# Antibody variants against the XdhC-CoxI domain-containing protein from Halanaerobium

Target sequence: MRKNYLEKIIELKKEEIKLARAFIIKAKSSSPRNVGAEMLITENGETFGTIGGGTDEKTIIEKAINLIDEQRSEKIKLSLTRKEAADIGWVCGGQIEVFIQII

Starting Fv, with each chain numbered sequentially: VH: EVQLVQSGAEVKKPGSSVKVSCKASGYTSDHYRTHWVRQAPGQGLEWIGEIRHQYGFAKYNQKFKDRATLTVDKSTSTAYMELSSLRSEDTAVYYCARVDTRDRALKFDVWGQGTLVTVSS VL: DIQMTQSPSSVSASVGDRVTITCKASQSVKTRLAWYQQKPGKSPKLLIYKGNNLASGVPSRFSDSGSGTDFTLTISSLQPEDFATYFCQQTYYSPWTFGGGTKVEIK

Folding the sequences together gives this model.
């Protein structure tokens, strides 16, 4: 997994594709297993990896594409519904902080 | 073969609006981005903006941000460009062009036939 | 915005001539440059994209060289169907901007 992730970054950089990493830096819930979860998003909208899926992942992808065009990194705070939290293995709703890093 | 078919030529007065359509022939798809480019008579090409079909998210050249509106109707595979507060310098042929989001090449490989918009008093 | 400066604005040439057209970006666009051919009354047609990749059906007499800020389109042996206007376009920075064009005319 980690090797394939780094190889994907190298591949995309060689193709001169703009990309961002999105990763969870903080989780306020009873089960913080997703801290450090990450994904790549390309300027095309391709993704590799996941931060847990669901509606919040689509929001992060849309924001990442916009930030890639602006060439700007940003921290985003998201509140999860109970269903969204369950999709990432949490018992109830919570908050995550996601950093979107242009790389 | 994929074709983009645009609406017909229009003559407009200054201060009015125009809405140009661009329909993909025979396709319904959310993996395309439609770009809009214009060309004034005898002049070069100028990028107006793009709309991503999957999300309906539009981006604009700053020059046009306050006057241009890009939309897409997925059910008919039709993209629209509306330009408001028209001036004589907006007289141009307006093209739509496609980028396939599955193709990392990021190139305009399919173009509409163009729509002449003439703005005159 | 990235400015694309294209030269010459026109060139007069004969069938069989070697024609070169240059395109200069105001800052590096890596290899993310495309070339288009446009004939009067027609839409632009893609020739070359992202470095020296020929679009489908484009003859091998068309080539691109360069990277970063300086690019050259070469037509190695001009054919009658090549008399047209040529545009470069950078696709690295939004907005994707075009050169001013080069008209290739019959001498």
């Amino acid at each position: 997994m980690r090797k394939n992730y780094l190889e994907k970054i190298i591949e995309l950089k060689k193709e001169e594709i703009k990309l961002a990493r999105a990763f969870i830096i903080k989780a306020k819930s009873s089960s913080p297993r997703n801290v450090g979860a990450e994904m790549l998003i390309t300027e095309n909208g391709e993704t590799f990896g996941t931060i847990g899926g669901g509606t919040d992942e689509k929001t992060i992808i849309e924001k990442a594409i916009n930030l890639i065009d602006e060439q700007r990194s940003e921290k985003i705070k998201l509140s999860l519904t109970r269903k969204e939290a369950a999709d990432i293995g949490w018992v109830c709703g919570g908050q995550i902080e996601v950093f979107i890093q242009i790389i | 073969e994929v074709q983009l078919v645009q609406s017909g030529a229009e003559v407009k007065k200054p201060g009015s609006s125009v809405k140009v359509s661009c329909k993909a022939s025979g396709y319904t798809s959310d993996h395309y981005r439609t770009h809009w480019v214009r060309q004034a008579p005898g002049q070069g090409l100028e990028w107006i903006g793009e709309i991503r079909h999957q999300y309906g998210f539009a981006k604009y050249n700053q020059k046009f941000k306050d006057r241009a509106t890009l939309t897409v109707d997925k059910s008919t595979s039709t993209a629209y460009m509306e330009l408001s507060s028209l001036r004589s310098e907006d007289t141009a042929v307006y093209y739509c062009a496609r980028v396939d989001t599955r193709d990392r090449a990021l190139k305009f490989d399919v173009w509409g036939q163009g729509t002449l918009v003439t703005v005159s008093s | 915005d990235i400015q694309m400066t294209q030269s010459p604005s026109s060139v007069s040439a004969s069938v069989g001539d070697r024609v070169t057209i240059t395109c200069k970006a105001s800052q590096s666009v890596k290899t993310r440059l495309a070339w288009y051919q446009q004939k009067p009354g027609k839409s632009p047609k893609l020739l070359i994209y992202k470095g020296n990749n020929l679009a489908s059906g484009v003859p091998s007499r068309f080539s691109d060289s360069g990277s970063g800020t300086d690019f050259t389109l070469t037509i190695s042996s001009l054919q009658p169907e090549d008399f047209a206007t040529y545009f470069c376009q950078q696709t690295y920075y939004s907005p994707w901007t075009f050169g001013g064009g080069t008209k290739v005319e019959i001498k």

Nothing here was measured: every structure and every effect on binding is a computed prediction.

## VH R33Y + K59H + R104Y

In the starting design, the first baseline, VH R33 grazed target E43 and VH K59 formed a salt bridge with D69. VH R104 paired with target E11, E15 and E46 while resting on L12 and I17.

Here the edits lowered predicted binding sharply. The mutant could not be placed reliably, so lost charge pairing is only a possible cause.

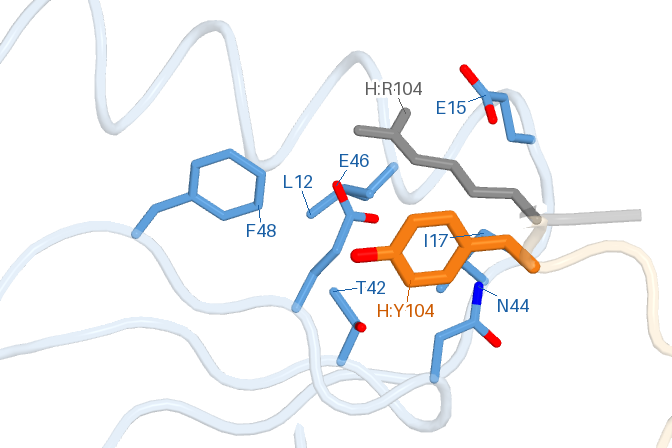
VH R104Y overlaid on the baseline pose, with the old side chain gray, the new one orange and target residues, including E15, I17 and E46, blue. Throughout, dashed lines are the polar contacts of just the one model drawn; the text goes by what most predictions agree on, which may be fewer bonds.

## VH R33S + L106I + VL S94Y

VH R33 skimmed target E43, VH L106 lay against N44, and VL S94 just reached D69.

With these edits, predicted affinity held about steady, and the baseline stayed. The serine lost contact and the isoleucine fitted loosely, perhaps offset by the tyrosine settling against target D69.

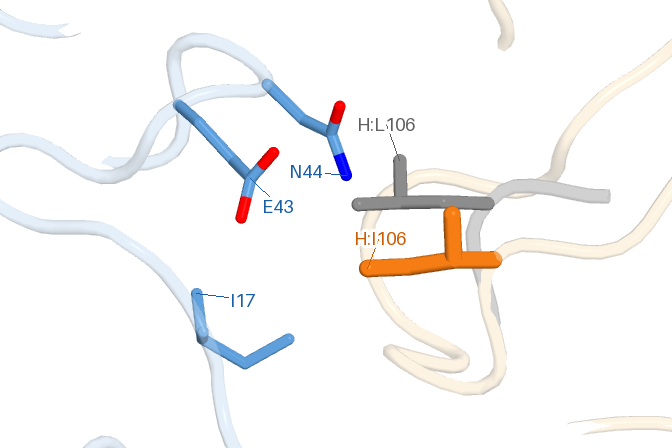
VH L106I beside target I17, E43 and N44.

## VL R32G + Y92H

VL R32 hydrogen-bonded to the target's E16 backbone and formed a salt bridge with E43. VL Y92 held target K18 through packing and a backbone hydrogen bond.

For this pair, the model expected binding to fall. Histidine preserved the hold on K18 while glycine touched nothing, making the missing arginine the likelier cause.

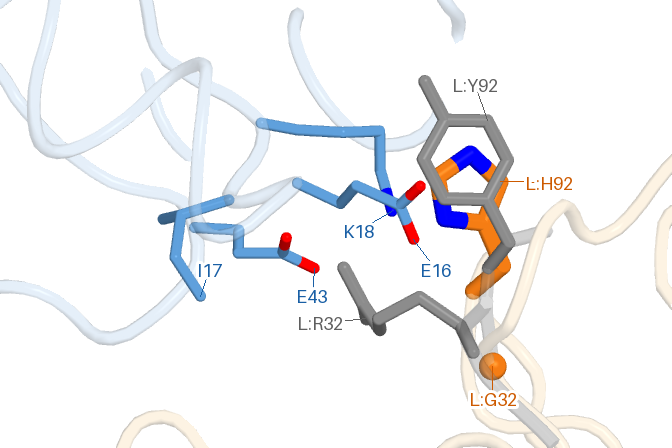
VL R32G + Y92H with target E16, K18 and E43.

## VH R104W + VL T31Q

VH R104 bridged to the target's glutamate cluster, and VL T31 hydrogen-bonded to target E16 through both backbone and side chain.

The predicted effect on binding was unfavorable. Tryptophan still covered target L12 and I17 but made no polar contacts, and glutamine only brushed E16. This acidic patch probably needed more than nonpolar bulk.

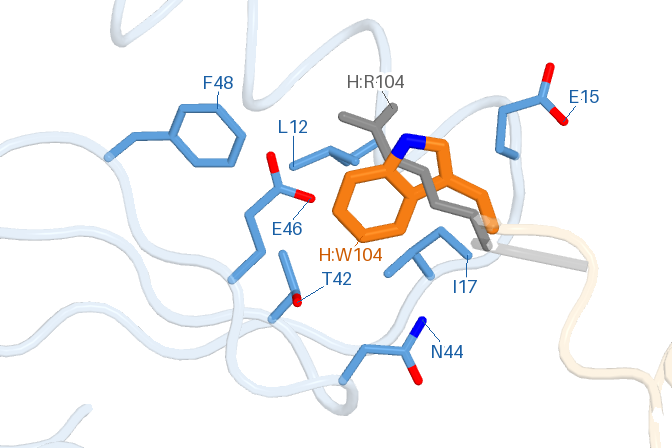
VH R104W near target L12, E15, I17 and E46.

## VH L106F + VL K50V

VH L106 rested on target N44, while VL K50 hydrogen-bonded to the E15 backbone.

Here the edits left predicted binding about level, and neither was kept. Phenylalanine covered target I17 and E43, possibly compensating as VL V50 let go of E15 and VL T31 released E16.

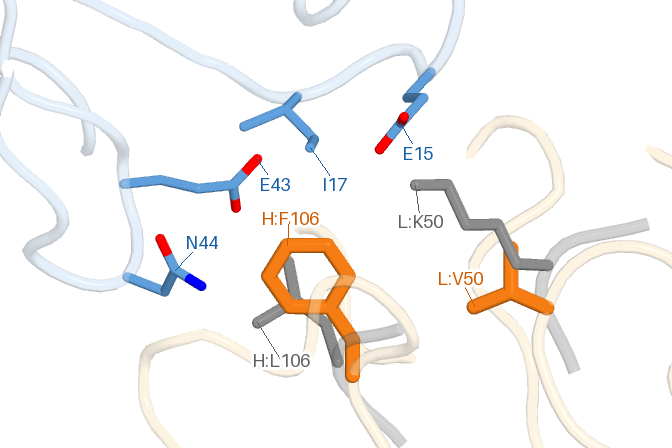
VH L106F + VL K50V with target E15, I17, E43 and N44.

## VH Y55L

VH Y55, in CDR-H2, leaned on E62 in a target helix.

With leucine there, affinity was expected to hold, and the baseline kept its tyrosine. Leucine lightly touched target K58, I61, E62 and I65, suggesting that the ring was dispensable in this setting.

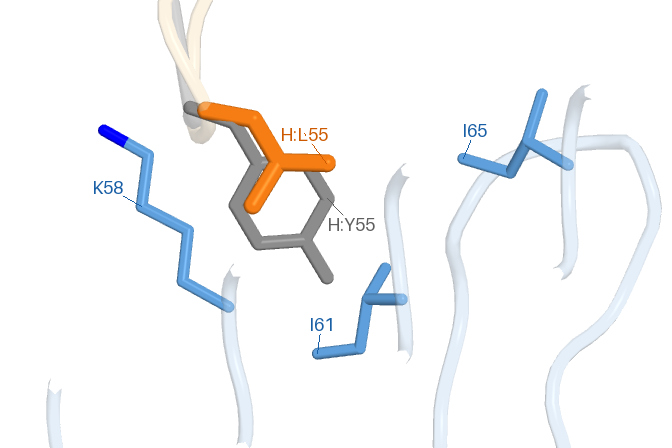
VH Y55L near target K58, I61 and I65, with the baseline overlaid on the mutant's pose.

## VH R33Q

VH R33, in CDR-H1, made only glancing contact with target E43.

For R33Q, the model expected binding to rise, and this mutant became the baseline. Glutamine hydrogen-bonded to the backbone of target N44. A shorter, neutral side chain apparently suited this loop better than a charge with no firm partner.

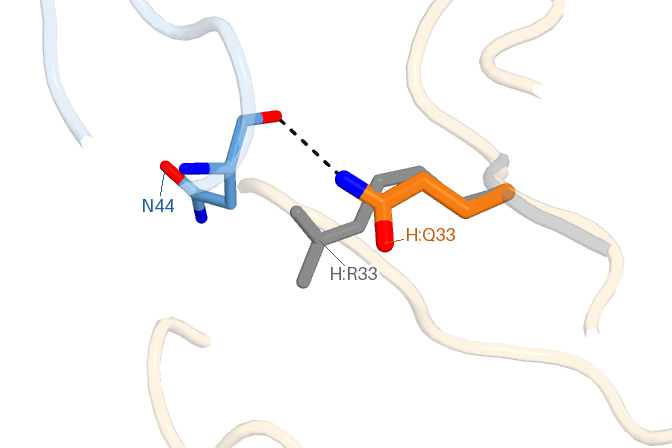
VH R33Q at target N44, with the previous baseline overlaid on the mutant's pose.

## VH R52S + F57R + VL T31Y

In the new baseline, VH R52 lay against target I65 and VH F57 against E62, while VL T31 gripped E16.

The edits were predicted to be unfavorable. Serine lost contact, arginine only grazed target E62 and N66, and tyrosine met E16 without hydrogen bonds. Looser packing along the helix probably contributed.

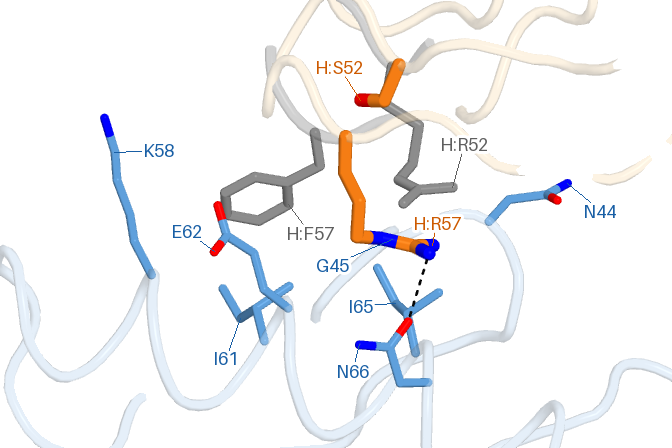
VH R52S + F57R with target E62, I65 and N66.

## VL T31Y + K50N

VL T31 hydrogen-bonded to target E16, and VL K50 to the neighboring E15 backbone.

Here the pair weakened predicted binding. Both lost their hydrogen bonds, as did VH T101 at target N44. The bulky tyrosine barely reached E16 and seemingly offered little in return.

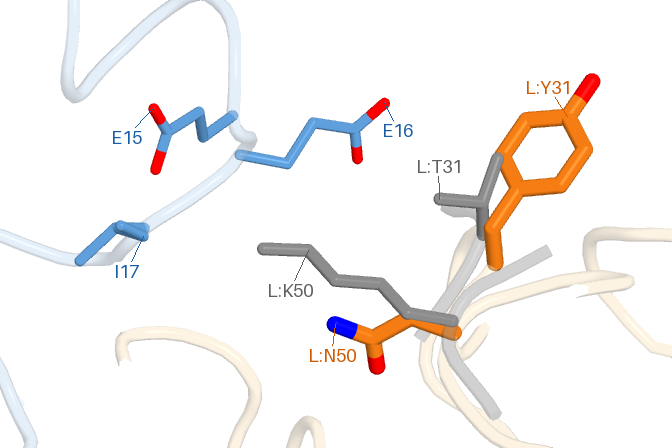
VL T31Y + K50N beside target E15, E16 and I17.

## VH L106V + VL R32K

VH L106 sat against target N44, and VL R32 spanned E16 and E43.

With both shortened, predicted affinity fell. Valine scarcely reached N44, and lysine kept the bond to E16's backbone but lost the E43 salt bridge. Hydrogen bonds from VL T31 and VH T101 also disappeared. Arginine's broad, forked tip may link the two target loops better than a single amine.

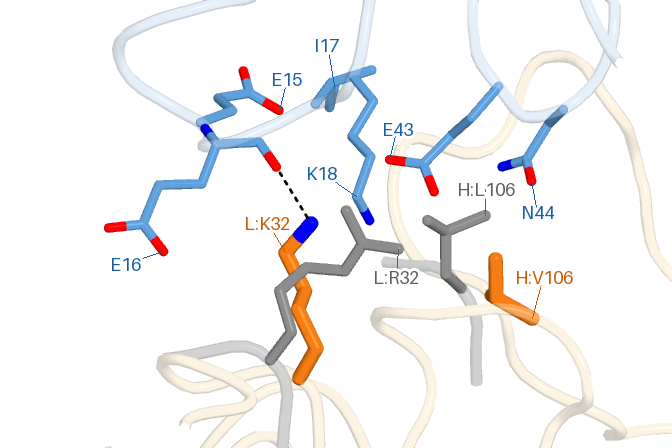
VH L106V + VL R32K with target E16, E43 and N44.

## VH R104T + F108M + VL Y92W

VH R104 had its salt bridges but also sat near the target's positively charged K8. VH F108 made no lasting contact, and VL Y92 held target K18.

For this trio, the model expected stronger binding, and it became the baseline. Threonine hydrogen-bonded to target E15 and rested on I17, while VH H31 and T101 picked up hydrogen bonds to E46. Tryptophan kept K18 and added packing against E16. Less repulsion and broader packing may have outweighed the lost salt bridges, though no edit was tested alone.

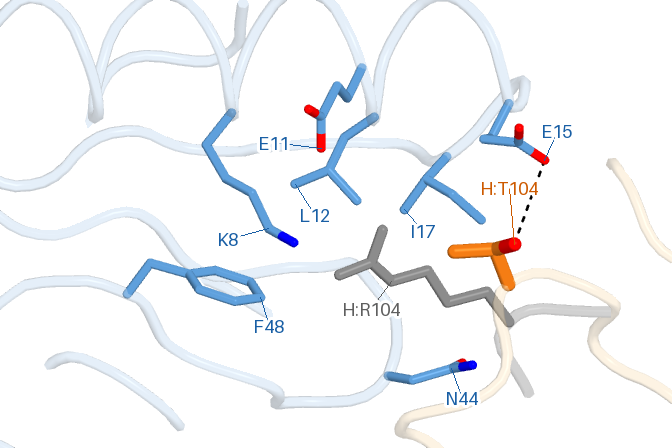
VH R104T among target K8, E11, E15 and I17.

## VL K30Y

VL K30, in CDR-L1, lay alongside target E16.

The predicted effect was roughly neutral, and the edit was not kept. Tyrosine only skimmed E16, so the lysine's packing probably mattered little.

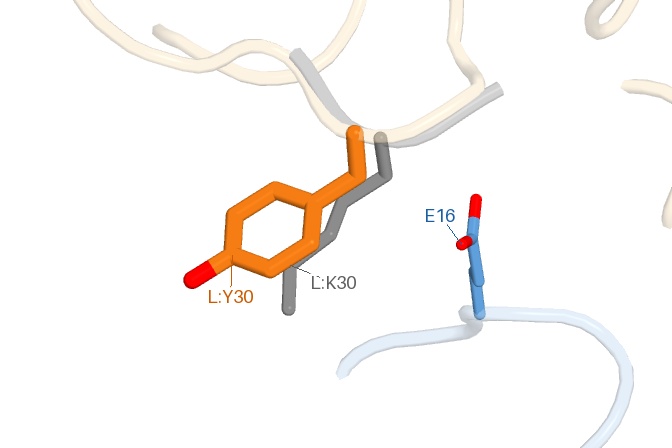
VL K30Y beside target E16.

## VH K59N + VL R32Q

VH K59 and VL R32 formed salt bridges with target D69 and E43, respectively.

With neutral amides in both places, predicted affinity dropped steeply. No reliable pose emerged, but removing both positive charges plausibly weakened attraction to this acidic surface.

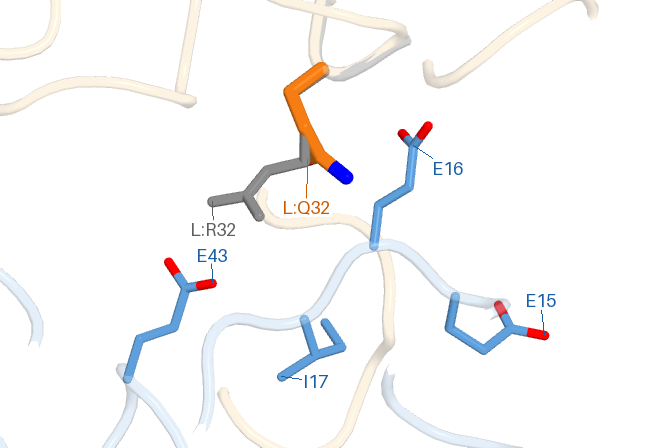
VL R32Q overlaid on the baseline pose near target E16 and E43.

## VH R102H + L106M

In CDR-H3, VH R102 brushed target E46, and VH L106 now rested on I17.

For these edits, the model expected binding to decline. Histidine still brushed E46, and methionine reached I17, E43 and N44. VH H31 lost its packing against E46, but the contacts offer no clear explanation.

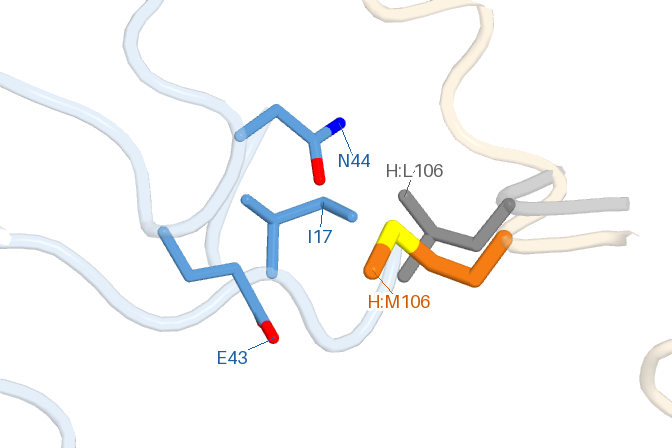
VH L106M with target I17, E43 and N44.

## VH F57Y

VH F57 nestled against target K58, I61 and E62.

Adding a hydroxyl was unfavorable for predicted binding. Tyrosine lay against target E62 and I65 and hydrogen-bonded to N66. That bond may not have repaid the packing lost at K58 and I61.

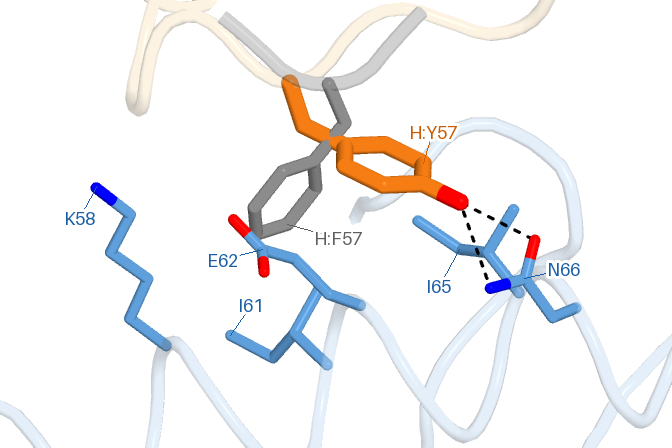
VH F57Y along target K58, I61, E62, I65 and N66.

## VH H31K + R102W + VL T31K

VH H31 hydrogen-bonded to target E46, which VH R102 grazed, and VL T31 bonded to E16.

Here the edits cut predicted binding severely. The pose changed, with tryptophan on target Y5 and G49 and neither lysine engaged. Positive charge apparently could not replace well-placed hydrogen bonds, although the tryptophan may also have driven the shift.

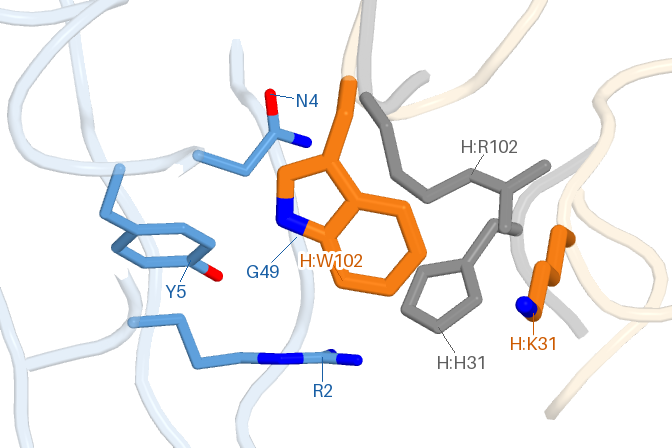
VH H31K + R102W with target Y5 and G49, with the baseline overlaid on the mutant's pose.

## VH R52F + VL Y93N

VH R52 touched target I65 and hydrogen-bonded to the E43 backbone. VL Y93 had no stable partner.

With this pair, predicted affinity rose, and both edits were kept. Phenylalanine covered target N44, G45 and I65, asparagine hydrogen-bonded to K18, and VH Y55 gained a bond to G45's backbone. The ring's fit between loop and helix, the new bonds, or both could explain the gain.

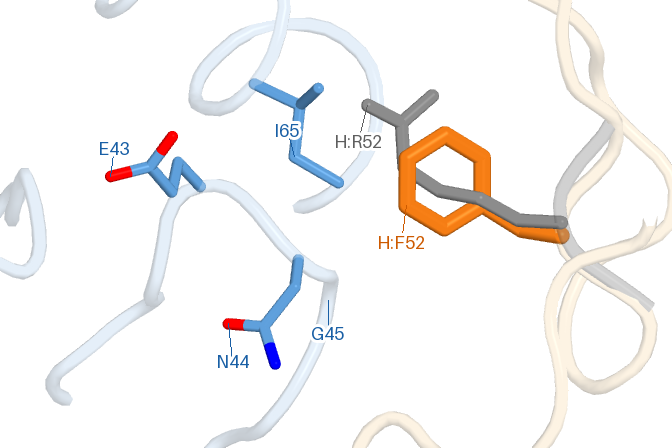
VH R52F among target E43, N44, G45 and I65.

## The final design and what the target favors

The best design carried VH R33Q + R52F + R104T + F108M and VL Y92W + Y93N. It had a confidently modelled interface and far better predicted binding than the start.

Final sequence: VH: EVQLVQSGAEVKKPGSSVKVSCKASGYTSDHYQTHWVRQAPGQGLEWIGEIFHQYGFAKYNQKFKDRATLTVDKSTSTAYMELSSLRSEDTAVYYCARVDTRDTALKMDVWGQGTLVTVSS VL: DIQMTQSPSSVSASVGDRVTITCKASQSVKTRLAWYQQKPGKSPKLLIYKGNNLASGVPSRFSDSGSGTDFTLTISSLQPEDFATYFCQQTWNSPWTFGGGTKVEIK

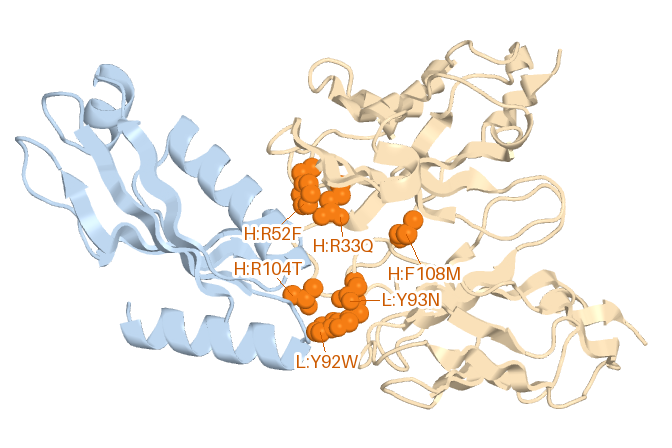
The final complex, with the target pale blue, the binder pale orange and side chains that differ from the start as orange spheres.

The predictions favor positive charge where it has a definite partner: VL R32 at target E43 and VH K59 at D69. Elsewhere they favor compact hydrogen-bonding residues: VH Q33 near target N44, VH H31 and T101 at E46, VH T104 beside E15, VL T31 at E16 and VL N93 at K18.

They also favor aromatic packing, with VH F52 over target N44, G45 and I65, VH F57 along the helix, and VL W92 across E16 and K18. VH 55, VH 106 and VL 30 tolerated some substitution.

They argue against a hydroxyl on VH F57, shortening VL R32, large side chains at VL 31 and aromatics at VH 104. Apart from the first, those cautions come from combined edits, so each position's share remains uncertain.